Side-chain replacements in a minibinder against a nuclease from Cyanobacteriota

Target nuclease: MVQALSDDSFQADVEHLSLLTTDLWYPSETDAPVTVVAWPAPLADPWPPLPSGSVVTEHPADQFFRPILSQPFWHSAQGEHLAQRYQALQDFLYTHLTNLRTYRVGQVEVTLSIMGHHASGGCLGVQTTLVET

Starting binder: MSKRERRREERKRRSRAMVEELLRIAEEYGLAQNAAGARELLGLDVDLSESMMRHVIAEFAKQGNMSEAQRREVARRAARAMERALQ

Backbone model:
């Protein structure tokens, strides 16, 4: 499980994803940052070890971006330039990863992630935090 | 009405109040493009997060080639309009 740190393509994709998410937030009541998640080796689950009793649900990959990109604001003159960042992020993930899925971890404070498998064998994606009360 | 629905309606009221004030400012300054943008947002019944609101205000000031003093005045008027909408 140490193969990905020696794989130039995995590291290059991690760096590209980091640039795409620089100073990016997820529009919600929380407005939390979007951050990179990278696991250099295959995992049985595409998320880190979780506390006992954690709730994890799996959803189609498009559930991460659909709430953002479907809103009328993002098609307006005021929103379209920022929307291009979300579109570029989506395009990168869909182009470079397979088996993309959206995961929700937790209940009130929810970690929302979109994760997939990299050709090097590692897992890659992004996450944010939602507070759902 | 649920708590979530109440918060959403409050955000929409704040969003509308902010955009209405931006339209008023654009009209006062004679900024036709700024006014058109504000009118578009009003027609969309937007539900803006705090970060989206800040983005809108920043783009408004940039589009108007506003001085630092003008930018601060726009931000102040927008904030007051949003605060009044909560009353």

Every structure and binding effect described here is predicted by computation rather than measured.

1. The starting binder is the first baseline, and its Glu50, in helix 3, makes a backbone hydrogen bond to target Asp31. In plain terms, does Glu50→Asp help or harm binding? Prediction: It harms binding greatly, and the baseline stays. The candidate cannot be placed reliably on the target. A backbone bond needs no particular side chain, so the old contact does not explain why a shorter acid fares so poorly.

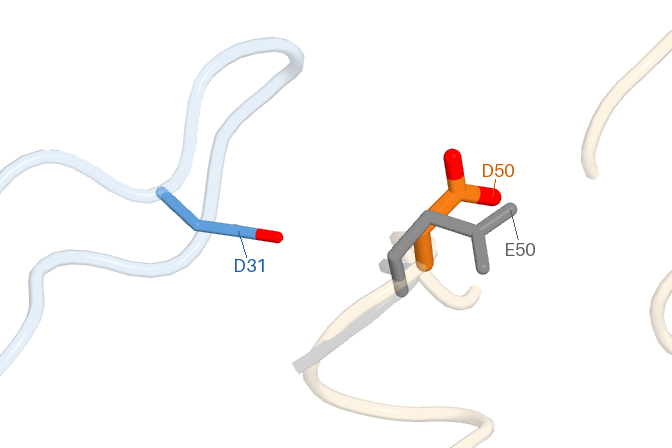
Glu50→Asp beside target Asp31, with the old side chain in gray, the new one in orange and the target in blue. Only one of the repeated predictions is pictured each time, with dashes for its possible hydrogen bonds; the description keeps to bonds found in a majority of the models.

2. Binder Leu48, in the loop between helices 2 and 3, rests against target Phe73. Could Leu48→Gln cost the binder some of its grip? Prediction: Yes, the grip loosens sharply, and the replacement is dropped. No dependable bound arrangement emerges. A polar amide is probably a poor substitute for leucine's hydrocarbon against an aromatic ring.

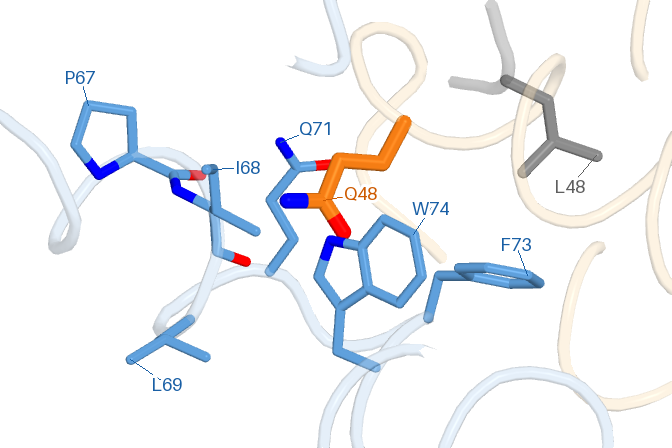
Leu48→Gln, overlaid on the baseline's pose, with target Pro67, Ile68, Leu69, Gln71, Phe73 and Trp74.

3. Binder Gly37, in helix 2, only grazes target Gln78. Is the Gly37→Ser candidate worth synthesizing if the goal is tighter binding? Prediction: Yes, likely worth it, and it becomes the baseline. Ser37 packs against target Gln78. Elsewhere, binder Val46 meets target Phe73, the backbone of binder Asp47 hydrogen-bonds to target Gln71, and binder Gln63 hydrogen-bonds to target Gln78. Serine may fill a small gap while making the helix less flexible than glycine does.

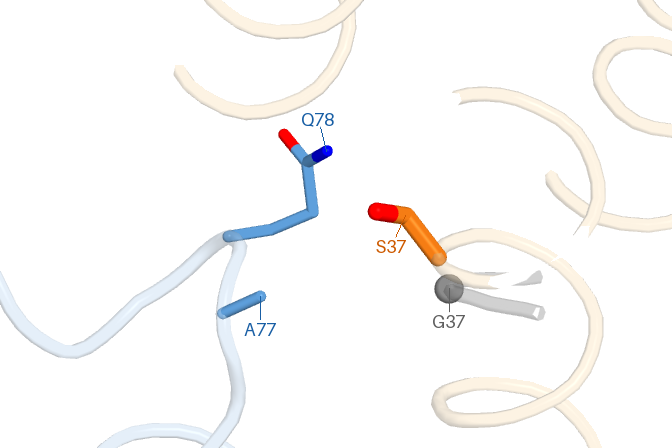
Gly37→Ser with target Ala77 and Gln78.

4. Binder Glu40, in helix 2, lies against target Ser76 and hydrogen-bonds to the backbone of target Ala77. If we swap in Glu40→Phe, does the binder hold on any differently? Prediction: Yes, it loses much of its hold, so Glu40 stays. The model finds no convincing placement for this candidate. A phenyl ring cannot make glutamate's hydrogen bond, and its bulk may fit badly against this target loop.

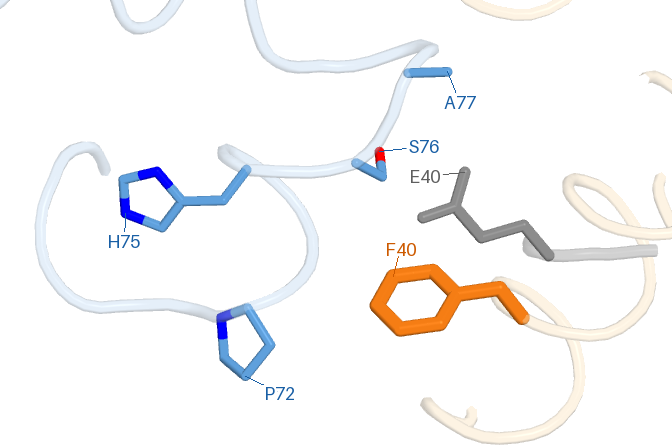
Glu40→Phe with target Pro72, His75, Ser76 and Ala77.

5. In binder helix 3, Glu50 bonds through its backbone to target Asp31, and Met52 nestles against target Pro27, Phe73 and Trp74. Does Glu50→Pro + Met52→Gln help or harm binding? Prediction: It helps, and both replacements join the baseline. Pro50 packs against target Asp31. Gln52 keeps methionine's contacts and adds a hydrogen bond to target Gln71, while binder Asp47 loses its own bond to that residue. Proline often suits the start of a helix, and glutamine offers a polar tip on a chain of similar length. Either could account for the gain.

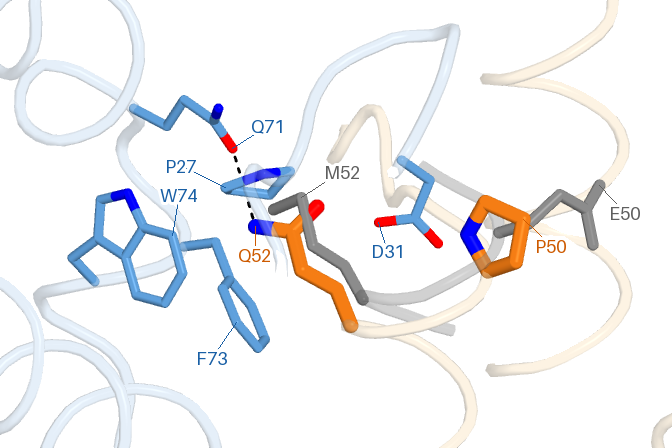
Glu50→Pro + Met52→Gln with target Pro27, Asp31, Gln71, Phe73 and Trp74.

6. Binder Leu48 leans on target Phe73, while binder Glu59, in helix 3, only brushes target Gln78 and His81. Could Leu48→Ile + Glu59→Ala weaken the grip? Prediction: Yes, severely, and neither replacement is kept. Ile48 still meets target Phe73, and Ala59 hardly reaches target Gln78. Binder Leu44 gains contact with target Ser76, but binder Gln63 loses its hydrogen bond to target Gln78. Isoleucine's different branching or the missing acid may matter, though these modest shifts do not fully explain so large a loss.

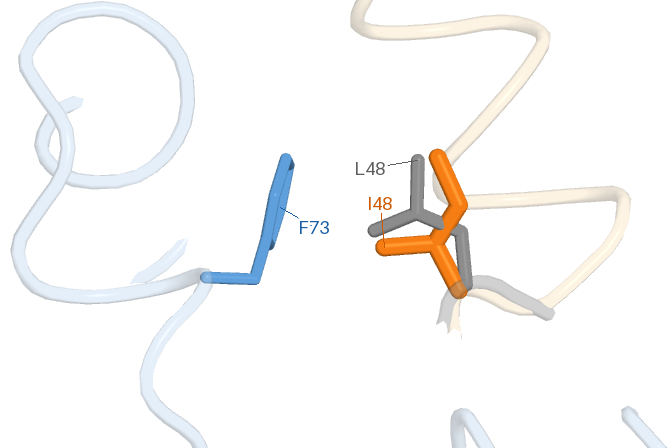
Leu48→Ile with target Phe73.

7. Binder Ser51, in helix 3, touches target Trp25 and hydrogen-bonds to target Asp31 through both backbone and side chain. Is Ser51→Tyr worth making for tighter binding? Prediction: Yes, probably, and it is carried forward. Tyr51 keeps the backbone bond, packs against target Trp25, Asp31 and Leu82, and hydrogen-bonds to the Trp25 backbone. New hydrogen bonds also link binder Glu59 to target His81 and the backbone of binder Phe60 to target Gln78. Serine's side-chain bond is gone, binder Ser49 and Pro50 stop packing against target Asp31, and binder Gln52 releases target Gln71. The ring's broader coverage and the new bonds seem to outweigh those losses.

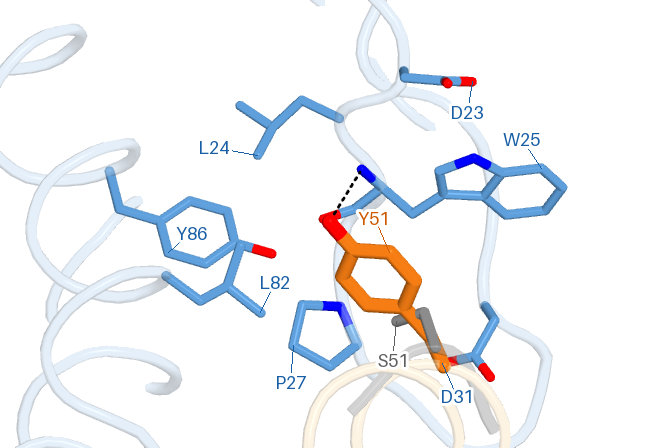
Ser51→Tyr with target Asp23, Leu24, Trp25, Pro27, Asp31, Leu82 and Tyr86.

8. Binder Glu40 engages target Ser76 and the Ala77 backbone, and binder Glu59 now hydrogen-bonds to target His81. With Glu40→Thr + Glu59→Gln swapped in, does the hold change? Prediction: Yes, it becomes far weaker, and both glutamates stay. Thr40 makes no lasting contact, and Gln59 lies against target Gln78 without bonding to His81. Binder Gln52 regains its bond to target Gln71. Threonine is probably too short to reach the target loop, but this candidate alone cannot divide the blame between the replacements.

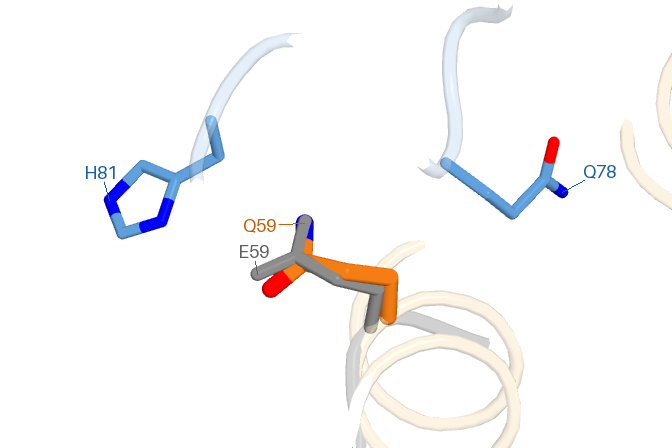
Glu59→Gln with target Gln78 and His81.

9. Binder Glu40 still sits against target Ser76 and bonds to the Ala77 backbone. Is Glu40→Arg a help or a harm to binding? Prediction: A harm, so the baseline stands. Arg40 finds no stable partner. Binder Leu41 loses contact with target Phe73, binder Phe60 loses its backbone bond to target Gln78, and binder Ser37 trades packing against Gln78 for a backbone bond. The bond from binder Gln52 to target Gln71 returns. Length alone appears insufficient at position 40, which may need a well-placed hydrogen-bond acceptor that phenylalanine, threonine and arginine do not supply.

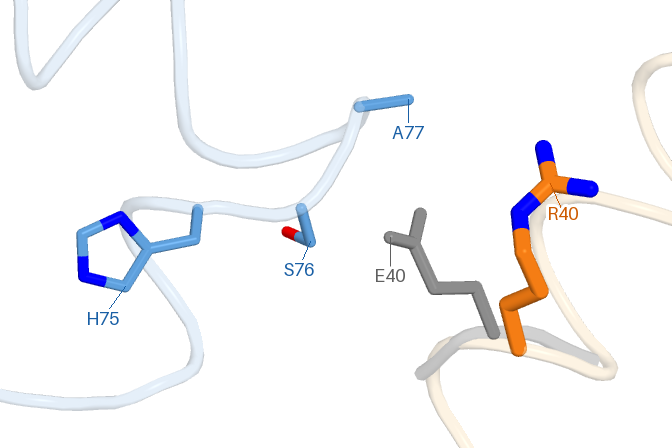
Glu40→Arg with target His75, Ser76 and Ala77.

10. Binder Glu59 hydrogen-bonds to target His81. Could Glu59→Gln alone cost the binder some grip? Prediction: Yes, the grip loosens, and Glu59 is retained. Gln59 only skims target Gln78 and His81, and the hydrogen bond is gone. Because glutamine is nearly the same size as glutamate, the charged carboxylate is probably what holds the histidine. The loss is smaller than in candidate 8, suggesting that Thr40 added damage of its own there.

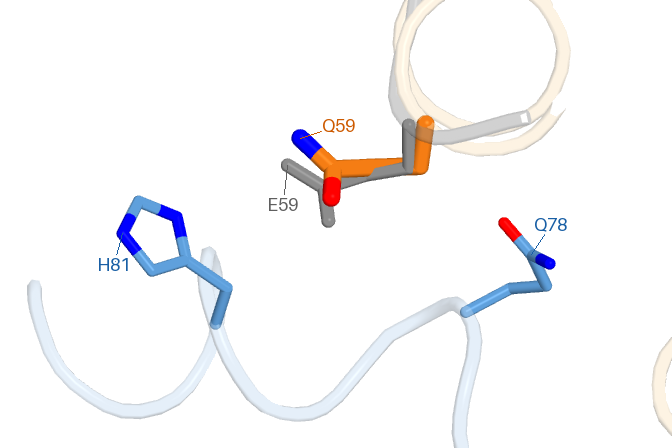
Glu59→Gln beside target Gln78 and His81.

11. Binder Pro50 makes only glancing contact with target Asp31, while binder Gln52 lies against target Pro27, Phe73 and Trp74. Does Pro50→Glu + Gln52→Ser merit synthesis as a tighter binder? Prediction: No, it probably binds far worse, and it is set aside. Its position on the target is too uncertain to assign contacts. Glutamate at position 50 was compatible with earlier baselines, so suspicion falls on serine being too short to cover the target's rings, although that replacement is not tested alone.

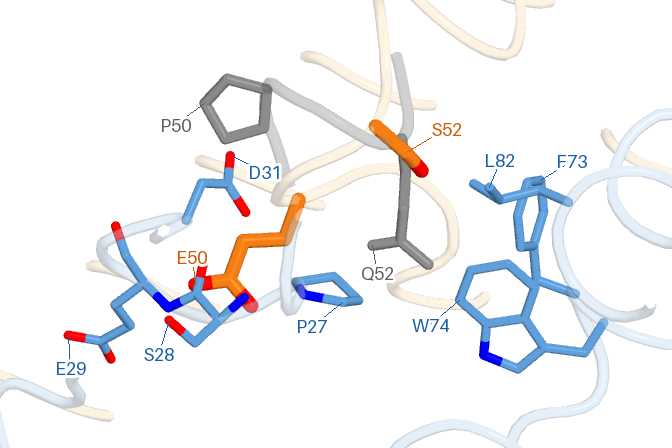
Pro50→Glu + Gln52→Ser, overlaid on the baseline's pose, with target Pro27, Ser28, Glu29, Asp31, Phe73, Trp74 and Leu82.

12. Binder Tyr51 covers target Trp25, Asp31 and Leu82 and bonds to the Trp25 backbone, while binder Glu59 bonds to target His81. If we swap in Tyr51→Phe + Glu59→Gln, is the hold any different? Prediction: Yes, it weakens, and the baseline is unchanged. Phe51 preserves the packing and its own backbone bond to target Asp31, but has no hydroxyl for Trp25. Gln59 lets go of target His81. Binder Phe60 loses its bond to target Gln78, and binder Gln52 regains its bond to target Gln71. Glu59→Gln alone gives a broadly similar predicted loss, so the value of the hydroxyl remains unsettled.

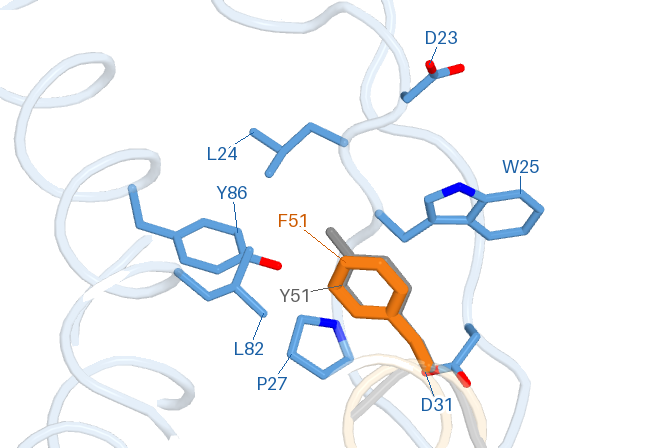
Tyr51→Phe with target Asp23, Leu24, Trp25, Pro27, Asp31, Leu82 and Tyr86.

13. In binder helix 3, Pro50 grazes target Asp31, while His55 hydrogen-bonds to the backbone of target Gln78 and touches target Leu82. Does Pro50→His + His55→Trp help or harm binding? Prediction: Neither, really, so the baseline stays. His50 makes a backbone bond to target Asp31. Trp55 keeps histidine's contacts and adds packing against target His81. Tryptophan also has a ring NH, which may let it do the same job. The added contacts bring no clear benefit, though opposing effects of the replacements could cancel.

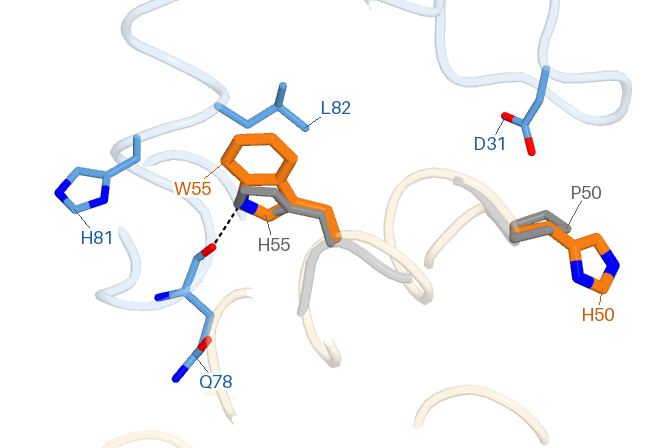
Pro50→His + His55→Trp with target Asp31, Gln78, His81 and Leu82.

14. Binder Ala38, in helix 2, has no consistent contact with the target, and binder Phe60, in helix 3, bonds through its backbone to target Gln78. Could Ala38→Phe + Phe60→Ser loosen the grip? Prediction: No, the grip tightens, and both replacements enter the baseline. Phe38 packs against target Gln78, which Ser60 only brushes. Binder Ser37 gains a hydrogen bond to Gln78, and binder Gln52 again bonds to target Gln71. Moving the aromatic bulk from helix 3 to helix 2 may give target Gln78 a snugger seat, but the credit belongs to the pair.

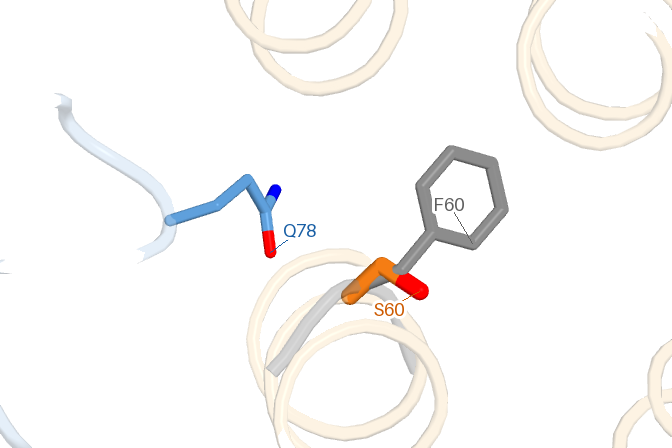
Phe60→Ser with target Gln78.

15. Binder Ser60 sits just within reach of target Gln78. Is Ser60→Asp worth synthesizing for tighter binding? Prediction: No, it probably binds worse, and Ser60 stays. Asp60 touches target Gln78 just as lightly, and binder Val46 gains contact with target Phe73. These contacts do not explain the loss. Aspartate may sit poorly in the helix or repel the neighbouring binder Glu59.

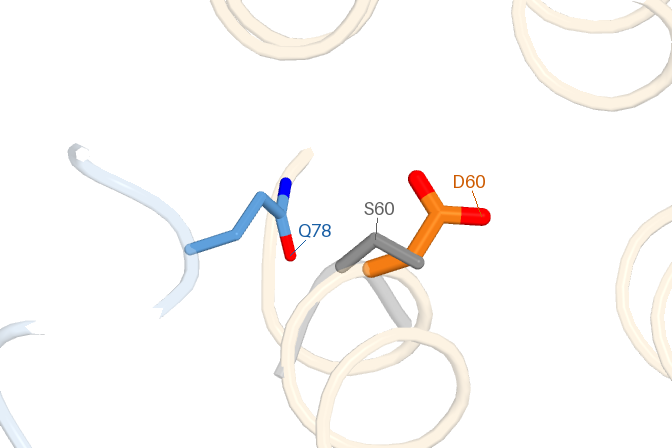
Ser60→Asp with target Gln78.

16. Binder Leu41, in helix 2, presses against target Phe73 and Gln78. If we swap in Leu41→Asp, does the binder hold on any differently? Prediction: Yes, it loses a great deal of its hold, and Leu41 is kept. Asp41 turns instead to target Ser76 and bonds to the Ala77 backbone. Binder Glu40 loses its packing against Ser76, and binder Ser37 loses both its packing and its bond with target Gln78. The short, charged side chain probably strips nonpolar cover from target Phe73 and competes for the site that binder Glu40 uses.

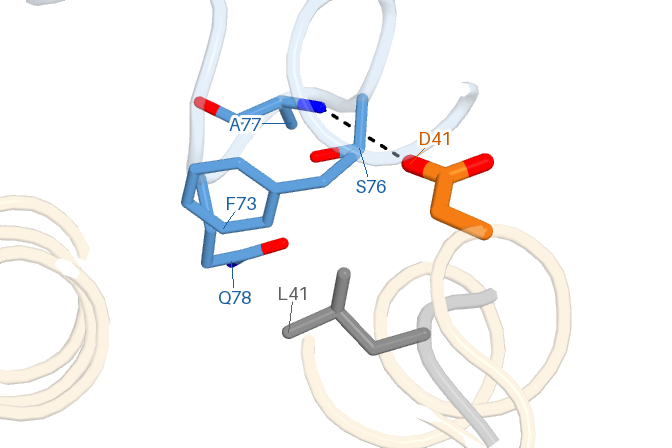
Leu41→Asp with target Phe73, Ser76, Ala77 and Gln78.

The best design overall is candidate 14, which carries Gly37→Ser + Ala38→Phe + Glu50→Pro + Ser51→Tyr + Met52→Gln + Phe60→Ser. It is predicted to bind far better than the starting binder, and its interface is modelled with confidence.

Final binder: MSKRERRREERKRRSRAMVEELLRIAEEYGLAQNAASFRELLGLDVDLSPYQMRHVIAESAKQGNMSEAQRREVARRAARAMERALQ

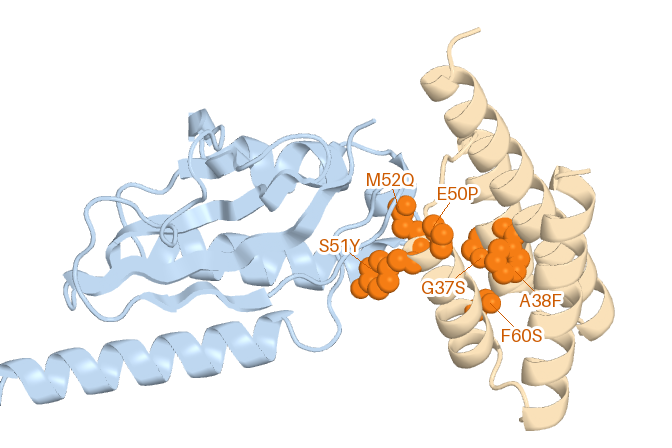
The whole final complex, with the target in pale blue, the binder in pale orange and the side chains that differ from the start as orange spheres.

The predictions favor a binder that covers target Phe73 with nonpolar surface and fits closely around target Gln78. Binder Leu41, Leu48 and Val56 supply that cover, joined by a long side chain at position 52, where glutamine can also bond to target Gln71. Around target Gln78, the favored binder residues are serine at 37, phenylalanine at 38 paired with serine at 60, and a ring that can donate a hydrogen bond at 55. Tyrosine is preferred over serine at binder position 51, where it spans target Trp25, Asp31 and Leu82. Glutamate is favored at binder position 40, facing target Ser76 and Ala77, and at 59, facing target His81. The modelled interface also includes salt bridges from binder Arg7 and Arg11 to target Glu29, binder Leu44 against target Pro72, and binder Ser49 against target Pro27 and Asp31, though no candidate tests these positions.

On the binder, the predictions argue against aspartate at 41 or glutamine at 48 in place of leucine, against giving up Glu40 or Glu59, and against aspartate at 50 or 60. With less certainty, they also discourage a short side chain at 52.